The site considered here on NapD, a chaperone from Alphaproteobacteria, poses a problem of mixed chemistry. Its strands expose small and branched nonpolar side chains among histidines and glutamates, with a helix and several loops alongside. A binder has to cover the nonpolar surface without leaving nearby charges and backbone groups buried and unpaired. The binder is an antibody Fv, and every structure and binding effect described is computed rather than measured.

Target sequence: MPATECPSRREILTGRLSDHPVVAEAHVSSLVVHVRPEQAASARVAMECMPGVEIHAAAAGKLIVTLETESDAEIVTRLNAISLLDGVMSAALVFHHVEADAGSAAGRA

Starting Fv: VH: QVQLVQSGAEVKKPGSSVKVSCKASGYTFEDDDISWVRQAPGQGLEYLGIISPWVGMTNYNEKFKGRVTITADKSTSTAYMELSSLRSEDTAVYYCARAEVDLEEMFVSLDVWGQGTMVTVSS VL: DVVMTQSPLSLPVTLGQPASISCRSSQSRLRSIVNSYLYWFQQRPGQSPRRLIYKASNRYSGVPDRFSGSGSGTDFTLKISRVEAEDVGVYYCMQSYKNPGTFGQGTKLEIK

Backbone model:
Amino acid sequence: MPATECPSRREILTGRLSDHPVVAEAHVSSLVVHVRPEQAASARVAMECMPGVEIHAAAAGKLIVTLETESDAEIVTRLNAISLLDGVMSAALVFHHVEADAGSAAGRA
Amino acid sequence: QVQLVQSGAEVKKPGSSVKVSCKASGYTFEDDDISWVRQAPGQGLEYLGIISPWVGMTNYNEKFKGRVTITADKSTSTAYMELSSLRSEDTAVYYCARAEVDLEEMFVSLDVWGQGTMVTVSS
Amino acid sequence: DVVMTQSPLSLPVTLGQPASISCRSSQSRLRSIVNSYLYWFQQRPGQSPRRLIYKASNRYSGVPDRFSGSGSGTDFTLKISRVEAEDVGVYYCMQSYKNPGTFGQGTKLEIK
């Protein structure tokens, strides 16, 4: 039995960054993360505990990862955190999409 | 050429387990993921999960969490899907499919499918 | 889970005529990314599914030009410009952005 279970990603993301009347942005970034095989399992677990991070697939020693954030600054913070994980040799942003999140009739109205 | 060859049809009793194999050839097994998808008779496709063989990373459909286990054996280039506590609703054809990754375009495709394994759960 | 809703579920078509199948995603945020993870598959009678379209609109190698995909956000369409006898089967859309990947219910194309 694992000694620890990471908190739910929703629980870690307490106080949602965009729950006020200012127009919020929703960001999604696609990353390629290159990991050493011997640390790949631990790097995966660490990334799965990060807010907004999802691992989609692996190919040729690299992970395809998406990152949902509320700002440009959060992208930099998460990319740096991923880059510092044990066994991560590189983490590169490939695509970045932004859309307005608040003020839509479906979400908050 | 890339092939995925699955184990033969199985008839199982409720409450038992089944383990379906998927042998890959024609590519380097560790280079791409293997997904599992099932199809009940006359029904649509249902995703079960994925494994990345080079690291053993798995991601499962929560519907099957606790009942499904996907594994890979790199030495035989074979992926496995095991489903436990079988019910009649688990009667289906079970497919493996290669999840090929295009790192330049950042997409994942189920490009080659196994022939399917019929699993029948009956009393 | 993201629900993918196809319509129609049954599609009788005369040989040589066009066919159109729609697929709608229940994803409510970051809908533009769905294009990059939206796929179409064809399953001919008695066969395993085979790939047709990736990233909503790109044909895989070997897929005839009569197949085209379009759409963005939550609404996607597969079109067959002139249906041939070999096109009989069930067509599925799939999203793989949110885990788990999910398929539409399928659209059964038949020659009438």

Numbering runs sequentially along each chain. Binder residues are labelled heavy or light, and all others belong to the target. At the start, the heavy chain covers the region around Pro37, Ala58 and Ile64, while the light chain meets Val28, His56 and several acidic residues. Each step is made on the best design so far, called the parent.

Step 1 is light S32N, and the variant's predicted affinity is about the same as the parent's. Like serine, the asparagine in CDR-L1 hydrogen-bonds to Glu99. It also rests against His97, and light Ile33 reaches Phe95, but these additions bring no evident advantage. The serine stays.

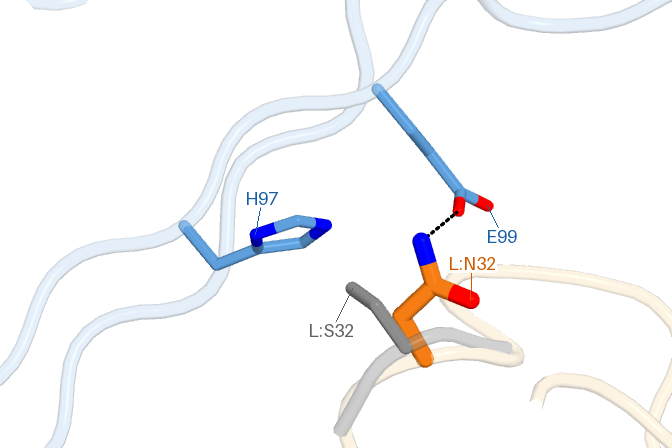
Light S32N is shown with target His97 and Glu99, with the old side chain in gray, the new one in orange and target residues in blue. Here and below, any dashes link polar atoms that lie close in one sampled model; the text counts only contacts that most of the models share.

Step 2 evaluates heavy E30T, heavy F107S and light Y37F, and the result is predicted to bind more tightly than the parent. Light Phe37 keeps the tyrosine's contact with His56 and adds Thr66. Heavy Thr30 grazes Ala59 and Ala60, and heavy Ser107 grazes Ile64, where neither predecessor has a steady contact. Elsewhere, heavy Trp54 gains a hydrogen bond to the Ala58 backbone. Shedding a hydroxyl or a charge may make burial easier, but no substitution can be credited alone. All three are carried forward.

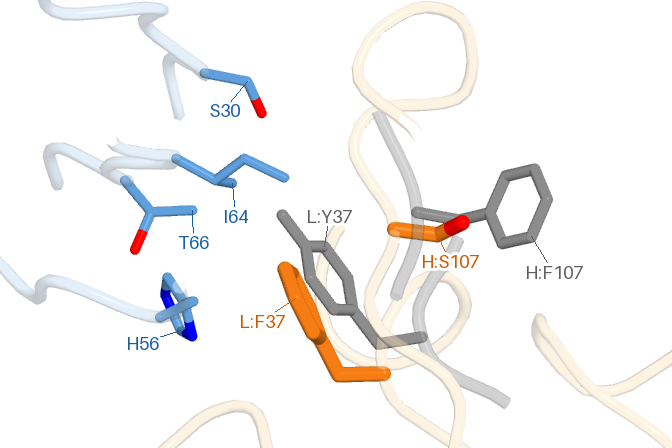
Light Y37F and heavy F107S are shown with target Ser30, His56, Ile64 and Thr66.

In step 3, the computed verdict on heavy W54F with light K98N is greatly reduced binding. The Fv adopts a different pose. Heavy Trp54 lies against Val35, Pro37, Ala40 and the stretch from Ala58 to Gly61, whereas the phenylalanine meets Ala57 and Ile64 and cannot make the bond to Ala58. Light Asn98 trades the lysine's salt bridge with Glu68 for hydrogen bonds to His97 and the backbone of target Val98. Either loss could unsettle the complex, and the parent is kept.

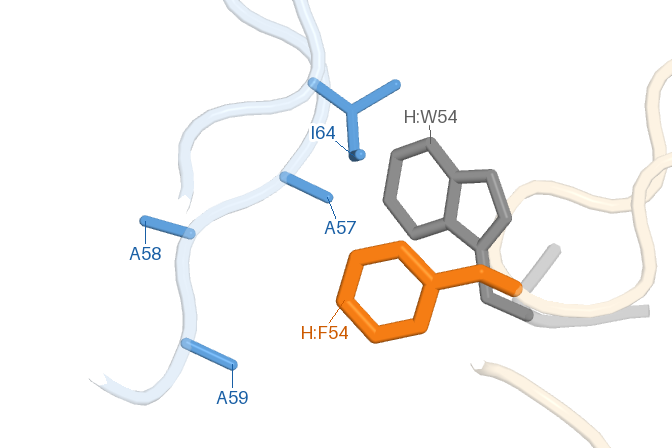
Heavy W54F is shown with target Ala57, Ala58, Ala59 and Ile64, with the old binder laid onto the new pose.

Step 4 introduces heavy S107R: predicted binding holds steady. Arginine, like serine, only brushes Ile64, which suggests that this CDR-H3 position is too peripheral for the added length and charge to matter. The parent is unchanged.

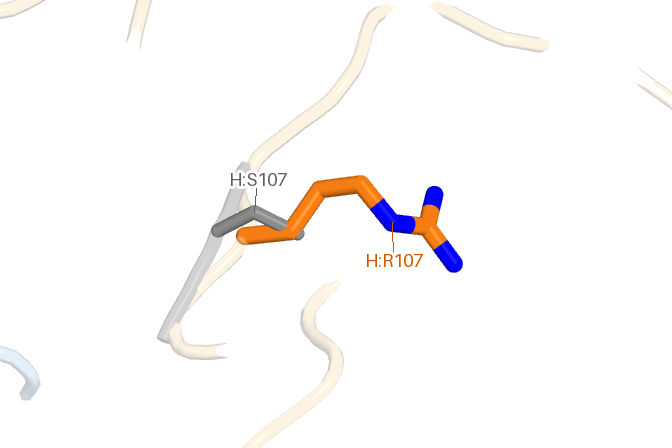
Heavy S107R is shown with no target residue close enough to draw.

For modelled binding, the combination of heavy S107T, light L30F and light Y97W in step 5 is essentially inconsequential. Light Phe30 keeps the leucine's contacts with Ala26, Val28 and Glu68 and adds His27. Light Trp97 gives up the tyrosine's contact with Thr66 and hydrogen bond to Glu68, and only skims Glu54 and His56. Heavy Thr107 remains marginal. A gain may offset a loss, or each change may matter little. None is retained.

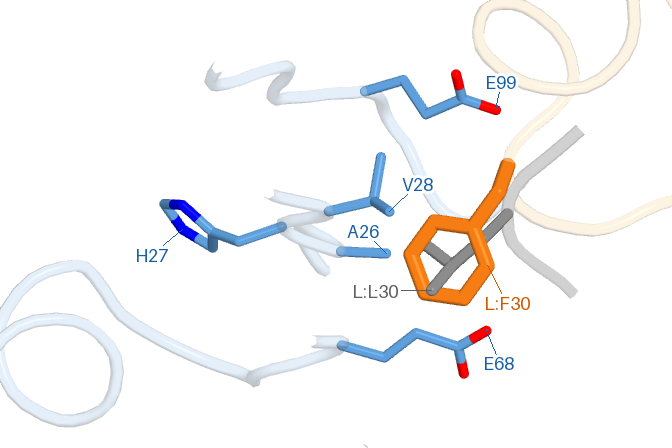
Light L30F is shown with target Ala26, His27, Val28, Glu68 and Glu99.

Step 6 is heavy W54Y, and this variant's predicted affinity is higher than the parent's. The tyrosine in CDR-H2 covers less of the target than tryptophan, keeping Pro37, Ala60 and Gly61 and losing the bond to Ala58. Its neighbours adjust: heavy Asp31 forms a backbone-to-backbone hydrogen bond with Ala60, and heavy Asp33 and heavy Val101 settle against Ala58 as heavy Ser52 lets go of it. The smaller ring plausibly lets the surrounding loops seat better. This variant becomes the parent.

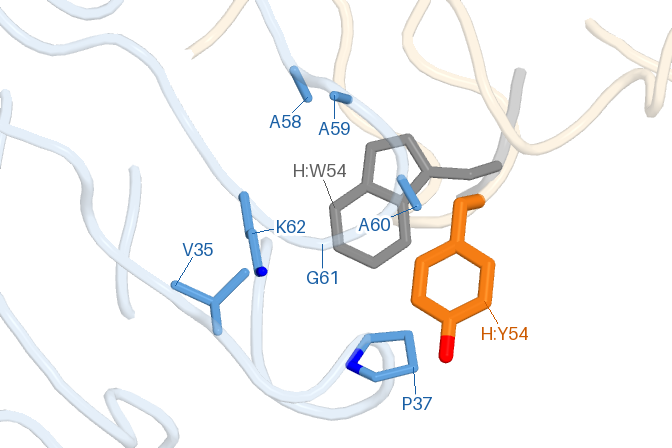
Heavy W54Y is shown with target Val35, Pro37 and Ala58 through Lys62.

Step 7 evaluates heavy D33L, which is expected to give a far looser binder. The aspartate in CDR-H1 touches Ala58 and hydrogen-bonds to its backbone. With leucine, the Fv cannot be placed reliably, so its contacts are unknown. A bulky nonpolar side chain may fit poorly so close to the target's main chain. It is not retained.

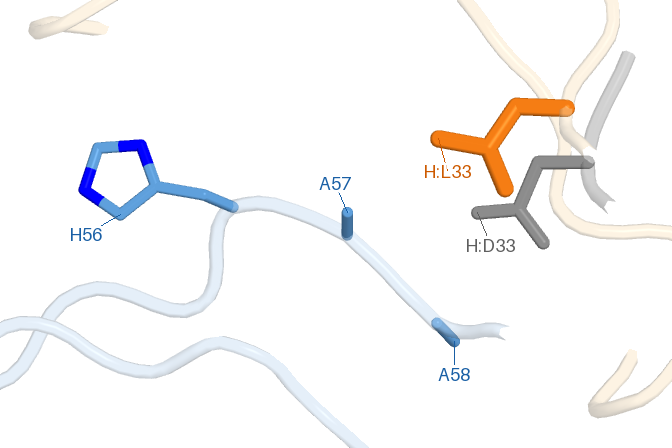
Heavy D33L is shown with target His56, Ala57 and Ala58.

In step 8, the predicted verdict on heavy D33S is roughly unchanged binding. Serine preserves the hydrogen bond to the Ala58 backbone, and heavy Thr30 gains a main-chain bond with Ala60. The aspartate's charge thus appears dispensable, although the parent stays as it is.

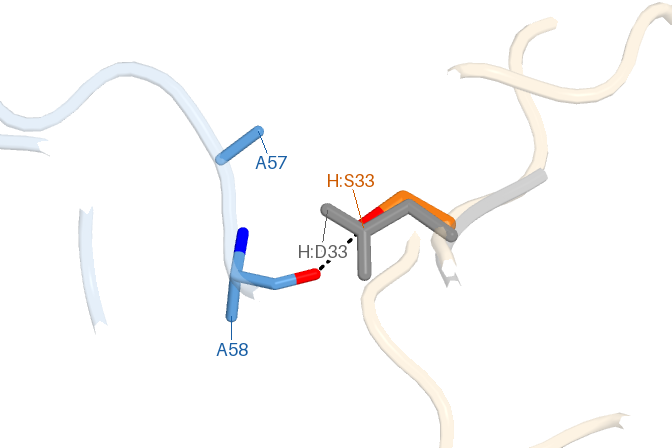
Heavy D33S is shown with target Ala57 and Ala58.

Step 9 makes light N99S: computed binding stays level with the parent's. The asparagine in CDR-L3 bonds to Glu54 through both side chain and backbone, and serine keeps only the backbone bond. The side-chain bond seems to add little, perhaps because water can replace it. The asparagine is kept.

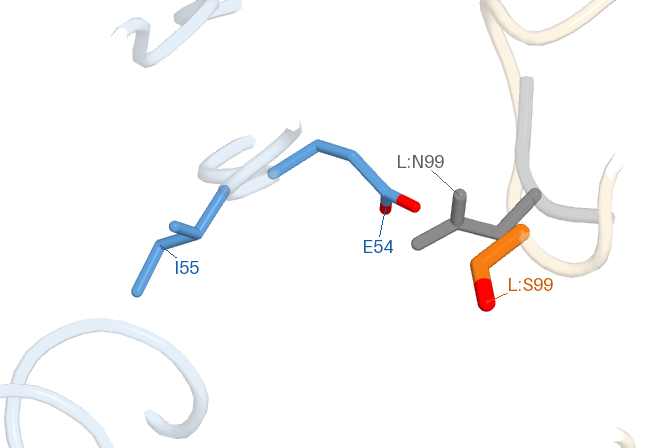
Light N99S is shown with target Glu54 and Ile55.

Light A56V, in step 10, is of little consequence for predicted binding. Neither alanine nor valine at this CDR-L2 position makes lasting contact with the target, so the extra nonpolar surface presumably has nothing to cover. The parent stands.

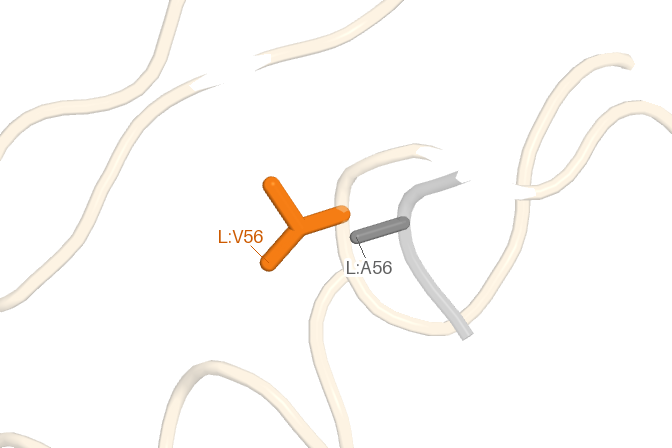
Light A56V is shown with no target residue near enough to draw.

Step 11 pairs heavy D33A with heavy M57V, and predicted affinity is higher than the parent's. Heavy Ala33 loses the hydrogen bond to Ala58 and only lightly meets Ala57 and Ala58, but heavy Ser52 regains its bond to that backbone. Heavy Val57 keeps the methionine's contact with Arg44 and exchanges Ile55 and Leu63 for Ala40 on the helix. The main-chain bond with Ala60 passes from heavy Asp31 to heavy Thr30. Two shorter side chains may allow a closer fit, though their shares cannot be separated. Both enter the parent.

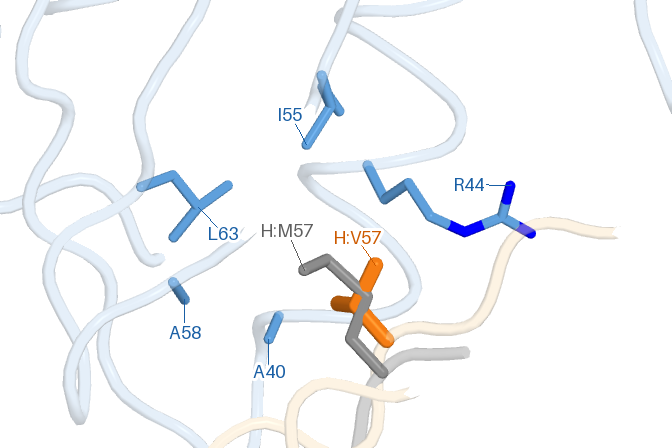
Heavy M57V is shown with target Ala40, Arg44, Ile55, Ala58 and Leu63.

Step 12 evaluates heavy T30W with light R29L, and the resulting Fv is modelled as a much looser binder. No dependable placement emerges. In the parent, heavy Thr30 pairs its backbone with that of Ala60, and light Arg29 forms a salt bridge with Asp101. Tryptophan could crowd the first interaction, and leucine cannot supply the second, so either may be responsible. Both are set aside.

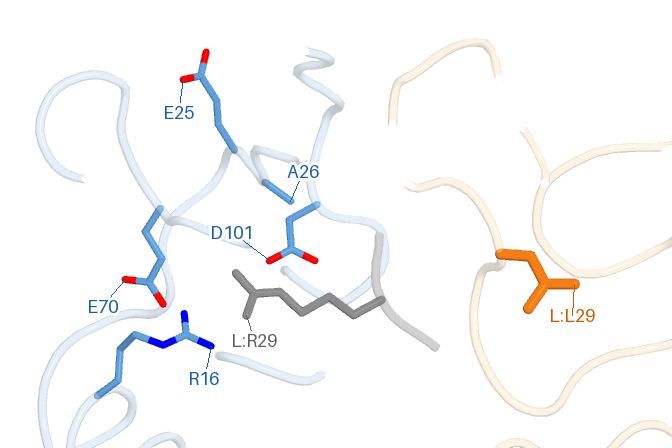
Light R29L is shown with target Arg16, Glu25, Ala26, Glu70 and Asp101, with the variant laid onto the parent's pose.

In step 13, the computed verdict on heavy Y54W with heavy M106L is sharply reduced binding. Heavy Met106 reaches across Ser30, Leu31, Val32, Ile64 and Val94, whereas leucine retains only Ser30 and Val94. Heavy Trp54 touches Pro37 and Ala60 but not Gly61. A flexible, unbranched methionine may follow the strand surface better than leucine, but tryptophan also ranks below tyrosine in step 6, so the loss cannot be assigned to leucine alone. The parent is kept.

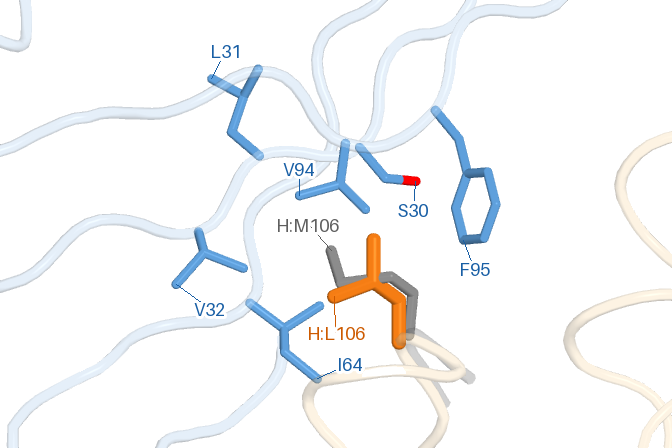
Heavy M106L is shown with target Ser30, Leu31, Val32, Ile64, Val94 and Phe95.

Step 14 introduces heavy S52W: predicted binding deteriorates severely. Tryptophan still touches Ala58 and bonds to its backbone, and it adds Ala57. Around it, however, heavy Thr30 loses its bond with Ala60, heavy Val101 leaves Ala58, and heavy Leu103 leaves Ala59. The large ring appears to prop the neighbouring loops away from the target. The serine stays.

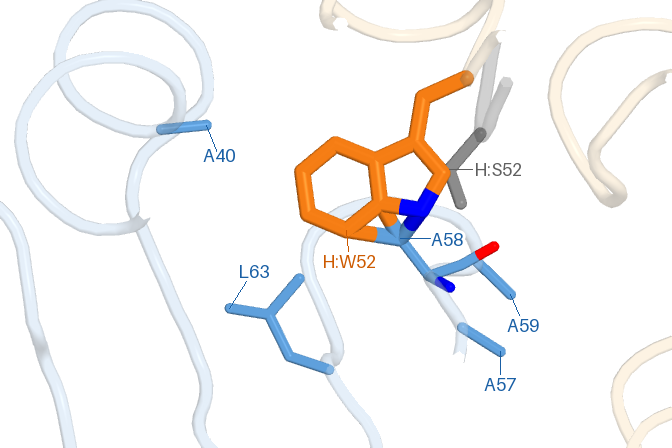
Heavy S52W is shown with target Ala40, Ala57, Ala58, Ala59 and Leu63.

For predicted binding, heavy V55K with heavy S107F in step 15 is very harmful. The variant has no trustworthy pose. In the parent, heavy Val55 lies against Pro37 and Ala40, while heavy Ser107 hardly reaches Ile64. Because the starting design accommodates heavy Phe107, suspicion falls mainly on placing a charged lysine at a nonpolar patch, though this step does not isolate it. Neither is retained.

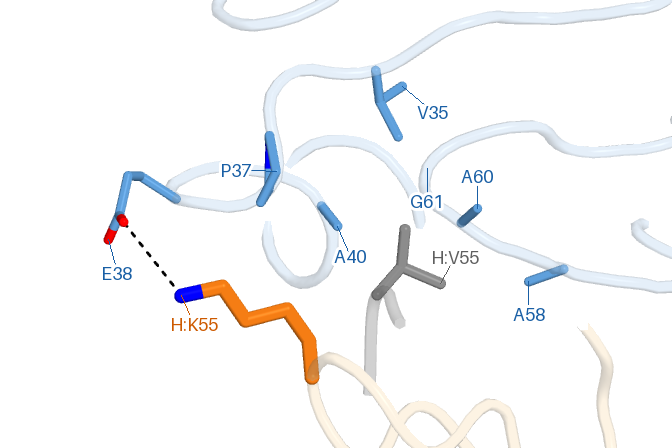
Heavy V55K is shown with target residues including Val35, Pro37, Glu38 and Ala40.

Step 16 combines heavy V55D with light N99S, and predicted affinity is far lower than the parent's. Heavy Asp55 stays against Pro37 and Ala40, whose side chains offer a carboxylate no partner, and the same neighbouring heavy-chain contacts are lost as in step 14. Light Ser99 keeps the backbone bond to Glu54. Since that substitution alone is neutral in step 9, the aspartate is the likelier cause, probably through the cost of stripping water from its charge. The parent is unchanged.

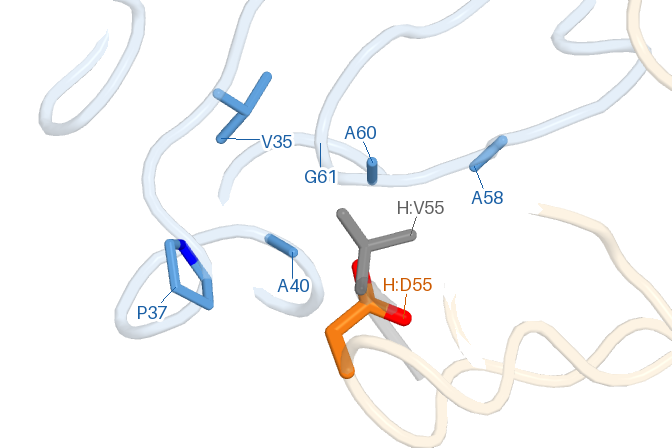
Heavy V55D is shown with target Val35, Pro37, Ala40, Ala58, Ala60 and Gly61.

The best design of the series is that of step 11, carrying heavy E30T, D33A, W54Y, M57V and F107S together with light Y37F. It is predicted to bind far better than the start, and its interface is modelled with confidence.

Final Fv: VH: QVQLVQSGAEVKKPGSSVKVSCKASGYTFTDDAISWVRQAPGQGLEYLGIISPYVGVTNYNEKFKGRVTITADKSTSTAYMELSSLRSEDTAVYYCARAEVDLEEMSVSLDVWGQGTMVTVSS VL: DVVMTQSPLSLPVTLGQPASISCRSSQSRLRSIVNSFLYWFQQRPGQSPRRLIYKASNRYSGVPDRFSGSGSGTDFTLKISRVEAEDVGVYYCMQSYKNPGTFGQGTKLEIK

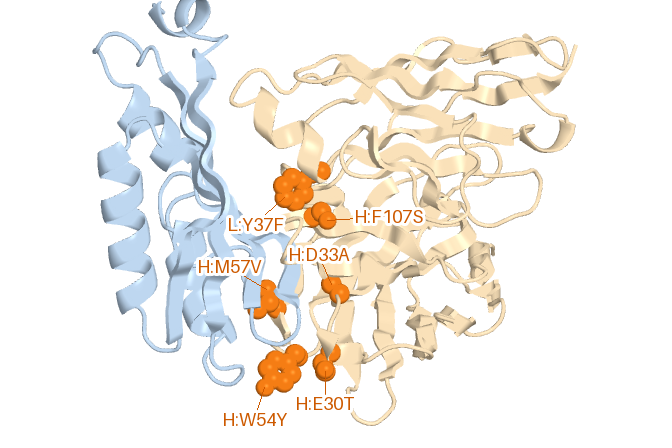
The final complex is shown with the target in pale blue, the binder in pale orange and the side chains that differ from the start as orange spheres.

The predictions favor a close fit around the target's Ala57 to Gly61 segment, where small residues leave the backbone accessible. Heavy Ser52 and the main chain of heavy Thr30 supply hydrogen bonds there, heavy position 33 suits a compact residue, and heavy position 54 does better with tyrosine than with tryptophan. Valines at heavy positions 55 and 57 cover Pro37 and the helix. Heavy Val101, Leu103, Met106 and Val108 provide aliphatic cover for the strands around target Val32, Ala57 and Ile64, although none is varied alone.

On the light chain, the favored design sets light Leu30 and light Ile33 against Val28, and light Phe37 against His56 and Thr66. It meets the acidic residues with salt bridges from light Arg29 and light Lys98, each removed only in a pair that fares far worse, and with hydrogen bonds from light positions 32, 97 and 99, which tolerate some change.

The predictions disfavor bulk at heavy positions 33 and 52 and, less directly, either charge at heavy position 55. They also suggest caution in enlarging heavy Thr30, replacing heavy Met106 or removing the light-chain salt bridges. At this site, a side chain that lets its neighbours reach the target's backbone tends to fare better than a larger one that touches more of the target itself.